# A helical minibinder for a Malacalcyonacea E3 ligase-like protein

Our target was a G2/M phase-specific E3 ubiquitin-protein ligase-like protein from Malacalcyonacea, possibly just one domain of it.

Target sequence: MEVDRIFTPDFSEDGCRRREREELVIMHWRDYLQECEANCFANVSEPLVSLPMIMIFATGLEEEPPLGFHDKPTICIWEDVRPKSNTCAHILYLPLHNDKDDLSYEEFQEMMNDEILNSPTFGGP

Starting binder, with two helices: SLSEEEKKEYIEILNRWLIEVGKAIKDFINFLKENPGVDEEKARKKARALLGRAKRALEFKKRIQ

Predicted starting complex, target first:
Amino acid sequence: MEVDRIFTPDFSEDGCRRREREELVIMHWRDYLQECEANCFANVSEPLVSLPMIMIFATGLEEEPPLGFHDKPTICIWEDVRPKSNTCAHILYLPLHNDKDDLSYEEFQEMMNDEILNSPTFGGP
Amino acid sequence: SLSEEEKKEYIEILNRWLIEVGKAIKDFINFLKENPGVDEEKARKKARALLGRAKRALEFKKRIQ
Repeated sequence: MEVDRIFTPDFSEDGCRRREREELVIMHWRDYLQECEANCFANVSEPLVSLPMIMIFATGLEEEPPLGFHDKPTICIWEDVRPKSNTCAHILYLPLHNDKDDLSYEEFQEMMNDEILNSPTFGGP
Repeated sequence: SLSEEEKKEYIEILNRWLIEVGKAIKDFINFLKENPGVDEEKARKKARALLGRAKRALEFKKRIQ
């Protein structure tokens, strides 16, 4: 998947509990990208999030430039944050957990959808 | 490296997630039975996404065992 290739996770040192928690978040990120690409049968209870919308949320651009990004986009996994981005620095921030526990895929999906759909670009007036 | 207790903790978490994705797969199969007019390519893409969730969780589990 092209979006997965674009971003480089900023992982902690291998072999520790924090690194394994970060790996779980990246597993959810990859699953989320795959689900959004496949969202032709999504429940009508919520609007669909598309891969271009994720790209706009994370980088400010709908797709990778023809010559690629000069500075490769990164993913930072932090405690006690909701999904957010610094589109100038091309940094996507993802949550390590909700309060005390690792996020399930469904919790991760809900947080991503909420933040993307309510962002200034996609949120209503 | 992870302790044996930490490994058991993550295995339990991943087993729960595998159960959840199994339910999602079952629900999707039931959706297809109730909606025979859906586009086959789109249905295959969704099935691959759900199976991918299961595959990634299993690969993670294998790595930490």

The site ran along the target's helical stretch from Arg17 to Ala38, where charged side chains surrounded Leu24 and Met27. It also took in Gly15, Cys16, Cys40, Phe41 and Asp102 in loops, and helical Tyr105 and Glu106.

Every structure and every shift in binding you'll hear about was computed, and none was checked by experiment. A script chose the swaps, all in the binder, and each candidate was built from and compared with the current lead, initially the starting design.

## Glu6 to Ser and Leu50 to Gln

Glu6, in the first helix, grazed target Arg17, and Leu50, in the second, grazed target Glu35. With both swaps, predicted binding was greatly diminished. No reliable pose emerged, and we couldn't assign the loss to either swap.

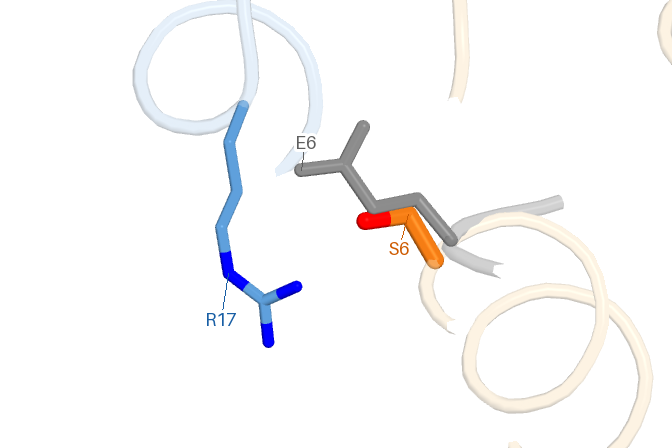
Glu6 to Ser near target Arg17, overlaid on the lead's pose, with the old side chain gray, the new one orange and target residues blue. Each close-up shows one of several predicted models, with close polar atoms joined by dashes; some don't hold up in repeat predictions, and the text doesn't count them.

## Lys45 to Gln

Lys45, in the second helix, rested against target Ala38. Here's what glutamine did: it sharply lowered predicted affinity. The binder could no longer be placed with confidence. Lysine's long hydrocarbon stem, or its charge beside an acidic surface, may have mattered.

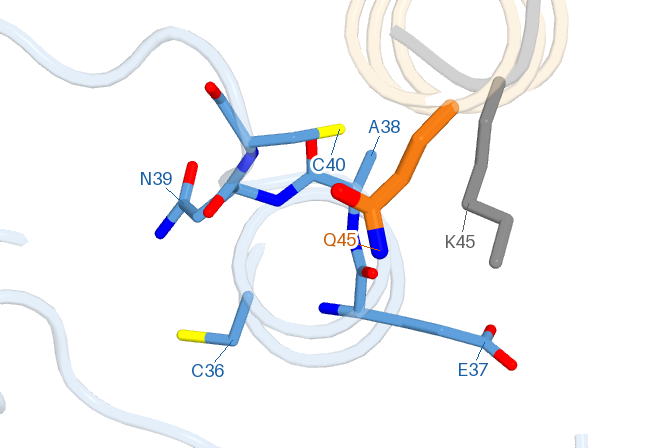
Lys45 to Gln, overlaid on the lead's pose, beside target Cys36 through Cys40.

## Tyr10 to Phe

Tyr10, in the first helix, lay against target Glu20 and Leu24. The predicted outcome was a large gain of affinity, and this candidate became the current lead.

Phenylalanine kept those contacts and added target Arg17 and Arg21, while binder Lys42 lost touch with target Cys40. Without a hydroxyl needing water or a hydrogen-bond partner, the ring probably settled more easily among leucine and the nonpolar stems of the charged residues.

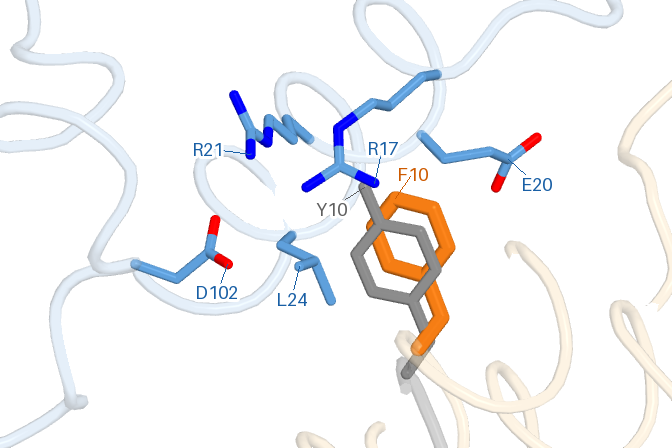
Tyr10 to Phe among target Arg17, Glu20, Arg21, Leu24 and Asp102.

## Ile64 to Val

Ile64, at the end of the second helix, only brushed target Glu20. The change to valine greatly decreased predicted affinity and left the pose uncertain. So light a contact hardly explained it.

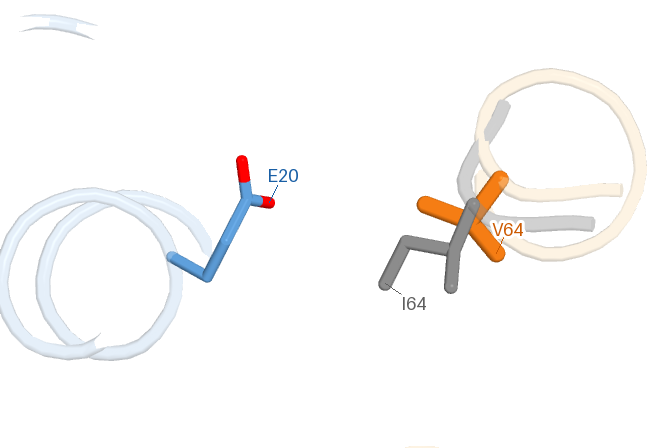
Ile64 to Val, overlaid on the lead's pose, near target Glu20.

## Lys45 to Val and Arg63 to Lys

In the second helix, Lys45 leaned on target Ala38, and Arg63 formed a salt bridge with target Glu20. Edited this way, the binder was expected to bind far less strongly, and it had no dependable pose. Valine is short and a poor helix former, while lysine lacks arginine's broad hydrogen-bonding head. Either could have contributed.

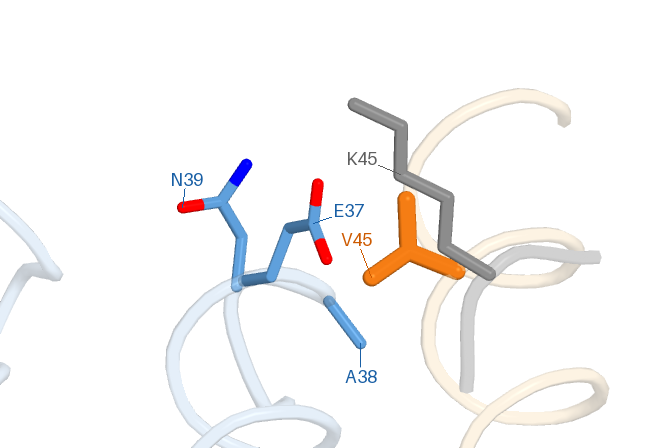
Lys45 to Val, overlaid on the lead's pose, beside target Glu37, Ala38 and Asn39.

## Arg48 to Gln

Arg48, in the second helix, made a hydrogen bond involving backbone with target Gln34. Predicted affinity after the swap stood above that of the current lead, so we carried Gln48 forward alongside Phe10.

Glutamine itself only skimmed Gln34. Elsewhere, binder Glu6 settled against target Arg17, binder Ile13 met target Asp102, and binder Arg53 gained a salt bridge to target Glu35. The benefit may have been indirect, through a small shift in how the helices sat.

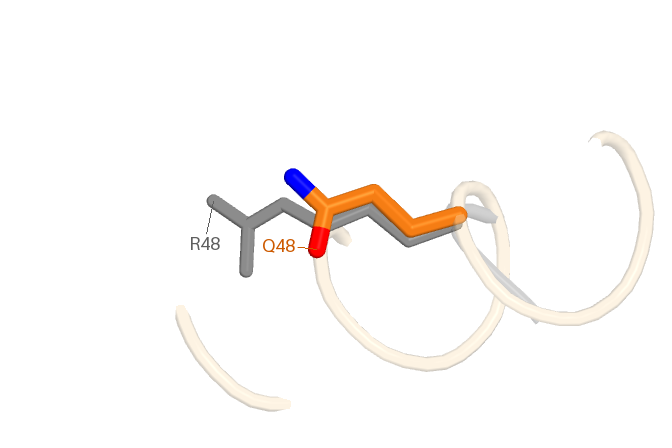
Arg48 to Gln, with no target residue near enough to draw.

## Ile64 to Ala

Ile64 still made only glancing contact with target Glu20. With alanine, computed binding was severely diminished, and no trustworthy pose was found. Since valine had fared similarly, isoleucine's bulk seemed to matter, perhaps in holding the binder's own helices together.

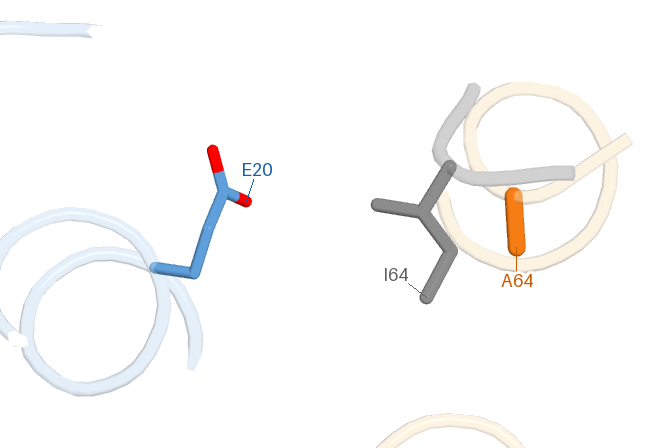
Ile64 to Ala, overlaid on the lead's pose, near target Glu20.

## Ile19 to Ser

Ile19, in the first helix, had no consistent contact with the target. Serine lowered predicted affinity steeply and left the docking unresolved. Interface contacts couldn't account for that, though a small polar residue might have destabilized the helix.

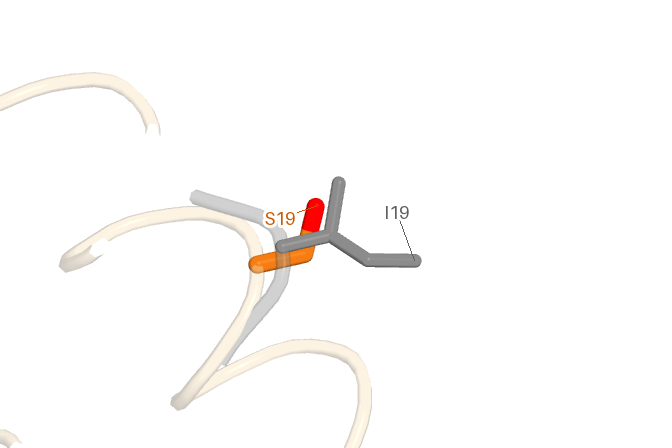
Ile19 to Ser, overlaid on the lead's pose, with no target residue within drawing range.

## Leu2 to Phe and Glu9 to Trp

Leu2, in the opening loop, touched target Glu20, and Glu9, in the first helix, formed a salt bridge with target Arg17. The predicted outcome was a large loss of affinity.

Phe2 lay against target Cys16 and Glu20, and Trp9 against target Arg17, Arg21 and Leu24. Binder Trp17 gained a hydrogen bond to target Asp102, and binder Arg63 a salt bridge to target Glu23. But Glu9's salt bridge was gone, as were the binder's links from Ser1 to target Gly15, Phe10 to target Arg17, and the Arg53 salt bridge to target Glu35. Together, the bulky rings apparently displaced better interactions than they supplied.

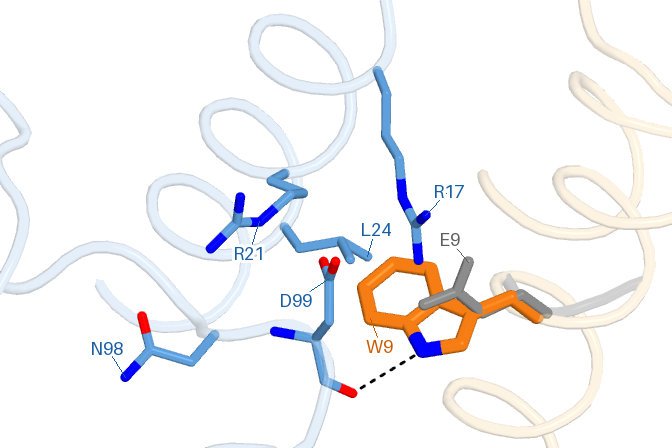
Glu9 to Trp with target Arg17, Arg21, Leu24, Asn98 and Asp99.

## Glu6 to Asp

Glu6 now rested on target Arg17. Shortening it to aspartate did not appreciably alter predicted affinity, and the current lead stayed.

Asp6 formed a salt bridge with that arginine, and binder Gln48 picked up the backbone hydrogen bond with target Gln34, but binder Arg53 lost its salt bridge to target Glu35. Gains and losses may have cancelled.

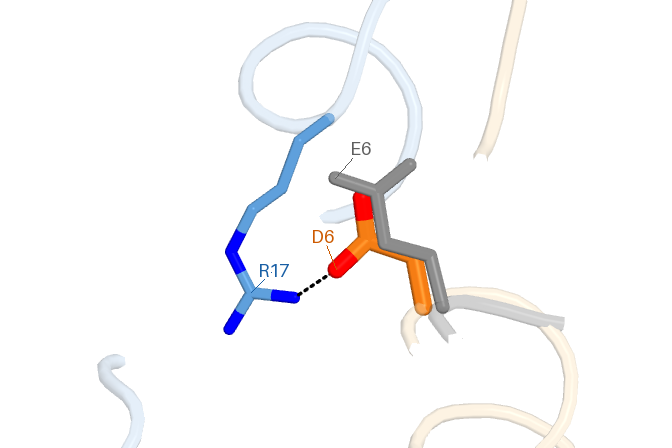
Glu6 to Asp beside target Arg17.

## Arg53 to Leu

Arg53, midway along the second helix, lay against target Asp31, Glu35 and Tyr105, with salt bridges to target Glu35 and Glu106. With leucine, the binder was expected to bind much less strongly. No convincing pose remained, plausibly because leucine offered those carboxylates no polar partner.

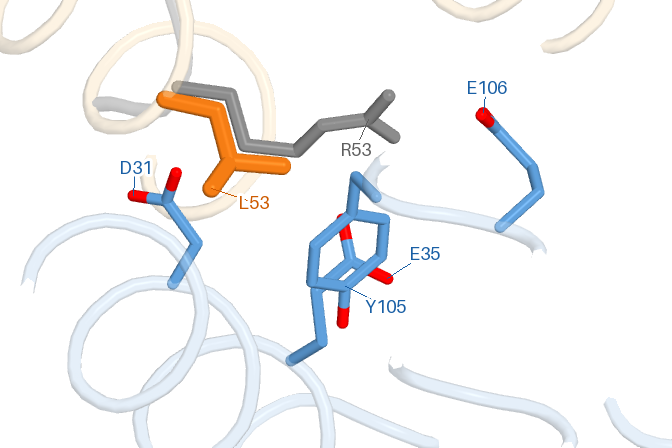
Arg53 to Leu, overlaid on the lead's pose, among target Asp31, Glu35, Tyr105 and Glu106.

## Leu14 to Ile

Leu14, in the first helix, lightly touched target Leu24 and Met27. Predicted affinity after the swap stood far below that of the current lead. Isoleucine still nestled against Leu24, so the contacts offered little explanation. Its branching close to the backbone may have fitted poorly in this particular design.

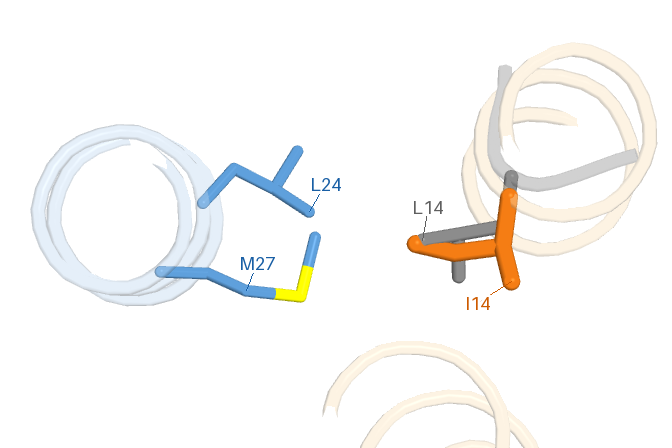
Leu14 to Ile beside target Leu24 and Met27.

## Trp17 to Lys and Glu20 to Ser

In the first helix, Trp17 covered target Leu24, Met27, His28 and Ser104, while the binder's own Glu20 sat near the like-charged target Glu106. Predicted binding was enhanced, and both swaps joined the current lead.

Lys17 kept contact with target Met27 and His28, hydrogen-bonded to the histidine, and formed a salt bridge with target Asp31. Ser20 hydrogen-bonded to target Glu106. Binder Ile13 and Leu14 closed onto target Leu24 and Met27, respectively, and binder Gln48 bonded with target Gln34, though binder Phe60 left target Glu20. Better charge matching was the likely reason, but neither swap was tested alone.

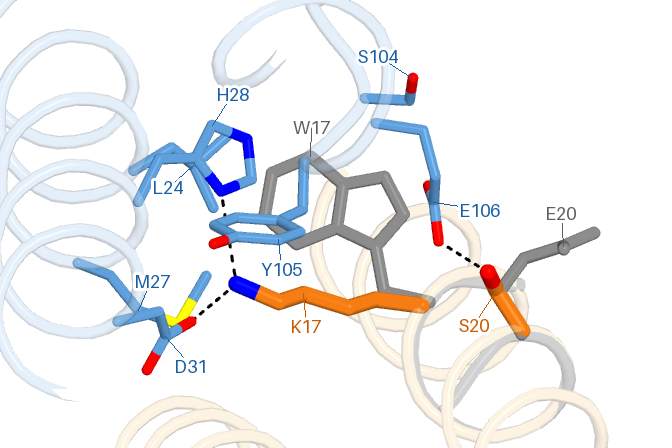
Trp17 to Lys and Glu20 to Ser, facing target Leu24, Met27, His28, Asp31 and Glu106.

## Leu14 to Ile and Gln48 to Lys

Leu14 now pressed on target Met27, and Gln48 had its backbone hydrogen bond with target Gln34. Here's what this pair did: it left predicted affinity about unchanged, so we kept the current lead.

Ile14 held on to Met27, Lys48 only grazed Gln34, and binder Ala49 and Arg53 lost packing against target Glu35. Isoleucine's earlier penalty evidently depended on context. Replacing nearby Trp17 may have made room, or Lys48 may have compensated.

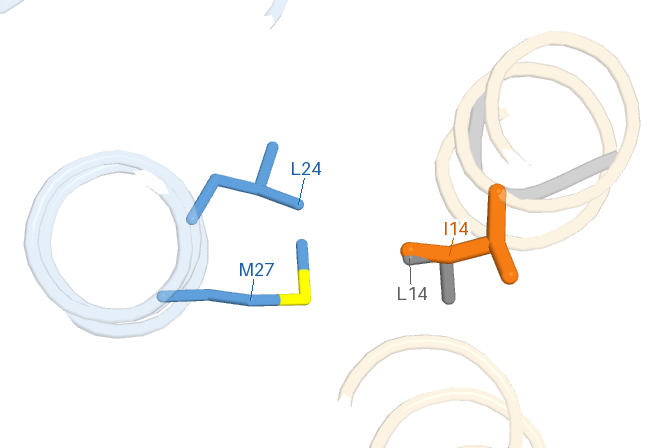
Leu14 to Ile, in the paired candidate, beside target Leu24 and Met27.

## Arg53 to His

Arg53 still touched target Asp31, Glu35 and Tyr105, with salt bridges to target Glu35 and Glu106. The predicted outcome was essentially no change in affinity, and arginine stayed.

Histidine hydrogen-bonded to Asp31 and Glu35 and lay against Asp31 and Tyr105, while binder Lys17 lost its contacts with target Met27 and His28. Set beside the leucine result, this suggested that hydrogen bonding here could stand in for salt bridges.

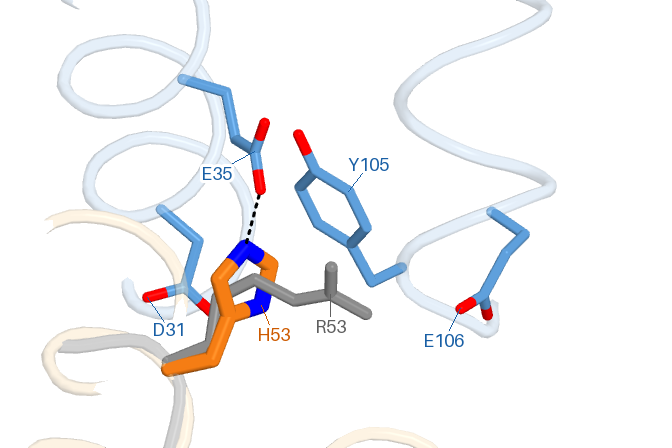
Arg53 to His among target Asp31, Glu35, Tyr105 and Glu106.

## Ala43 to Ile

Ala43, early in the second helix, just reached target Phe41. The change did not noticeably alter predicted affinity and wasn't kept. Isoleucine made no lasting target contact, so its extra bulk probably pointed away from the interface.

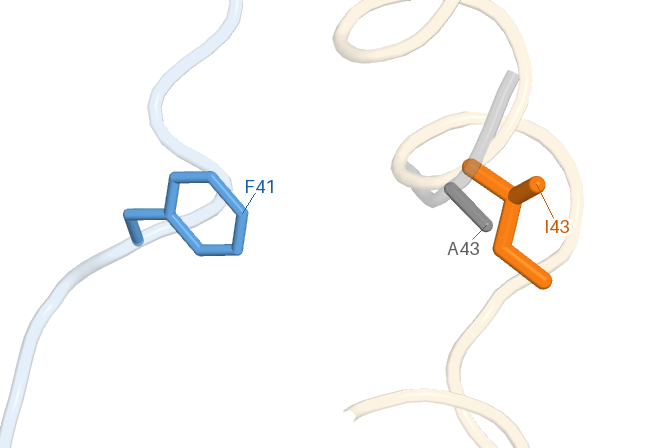
Ala43 to Ile near target Phe41.

## What the predictions favored

The best design combined Tyr10 to Phe, Arg48 to Gln, Trp17 to Lys and Glu20 to Ser. It had a confidently modelled interface and was predicted to bind far better than the start.

Final sequence: SLSEEEKKEFIEILNRKLISVGKAIKDFINFLKENPGVDEEKARKKAQALLGRAKRALEFKKRIQ

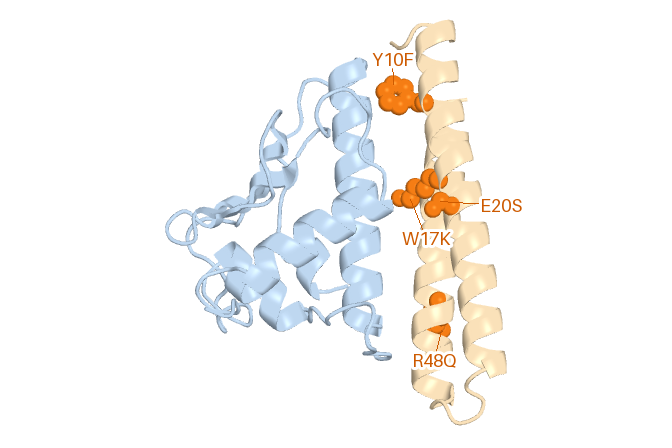
The whole final complex, with the target pale blue, the binder pale orange and side chains differing from the start as orange spheres.

So what did this target want? The predictions favored nonpolar packing around its Leu24 and Met27, supplied by binder Phe10, Ile13, Leu14 and Phe60, with phenylalanine much preferred to tyrosine at position 10. Binder Phe28, Phe31 and Val38 gathered around target Phe41, though they were never varied.

The target's acidic patch of Asp31, Glu35 and Glu106 favored hydrogen-bond donors: arginine or histidine at binder position 53, and Lys17 with Ser20 as a pair. Binder Arg16, Arg56 and Arg63 also met target acids, while target Arg17 paired with binder Glu9 and accepted either acid at position 6. At position 48, glutamine outdid arginine.

The predictions argued against leucine at binder position 53, paired bulky aromatics at 2 and 9, and probably an acid facing target Glu106. They also favored keeping binder Lys45, Ile64 and Ile19, whose replacement was costly despite modest or absent contact with the target.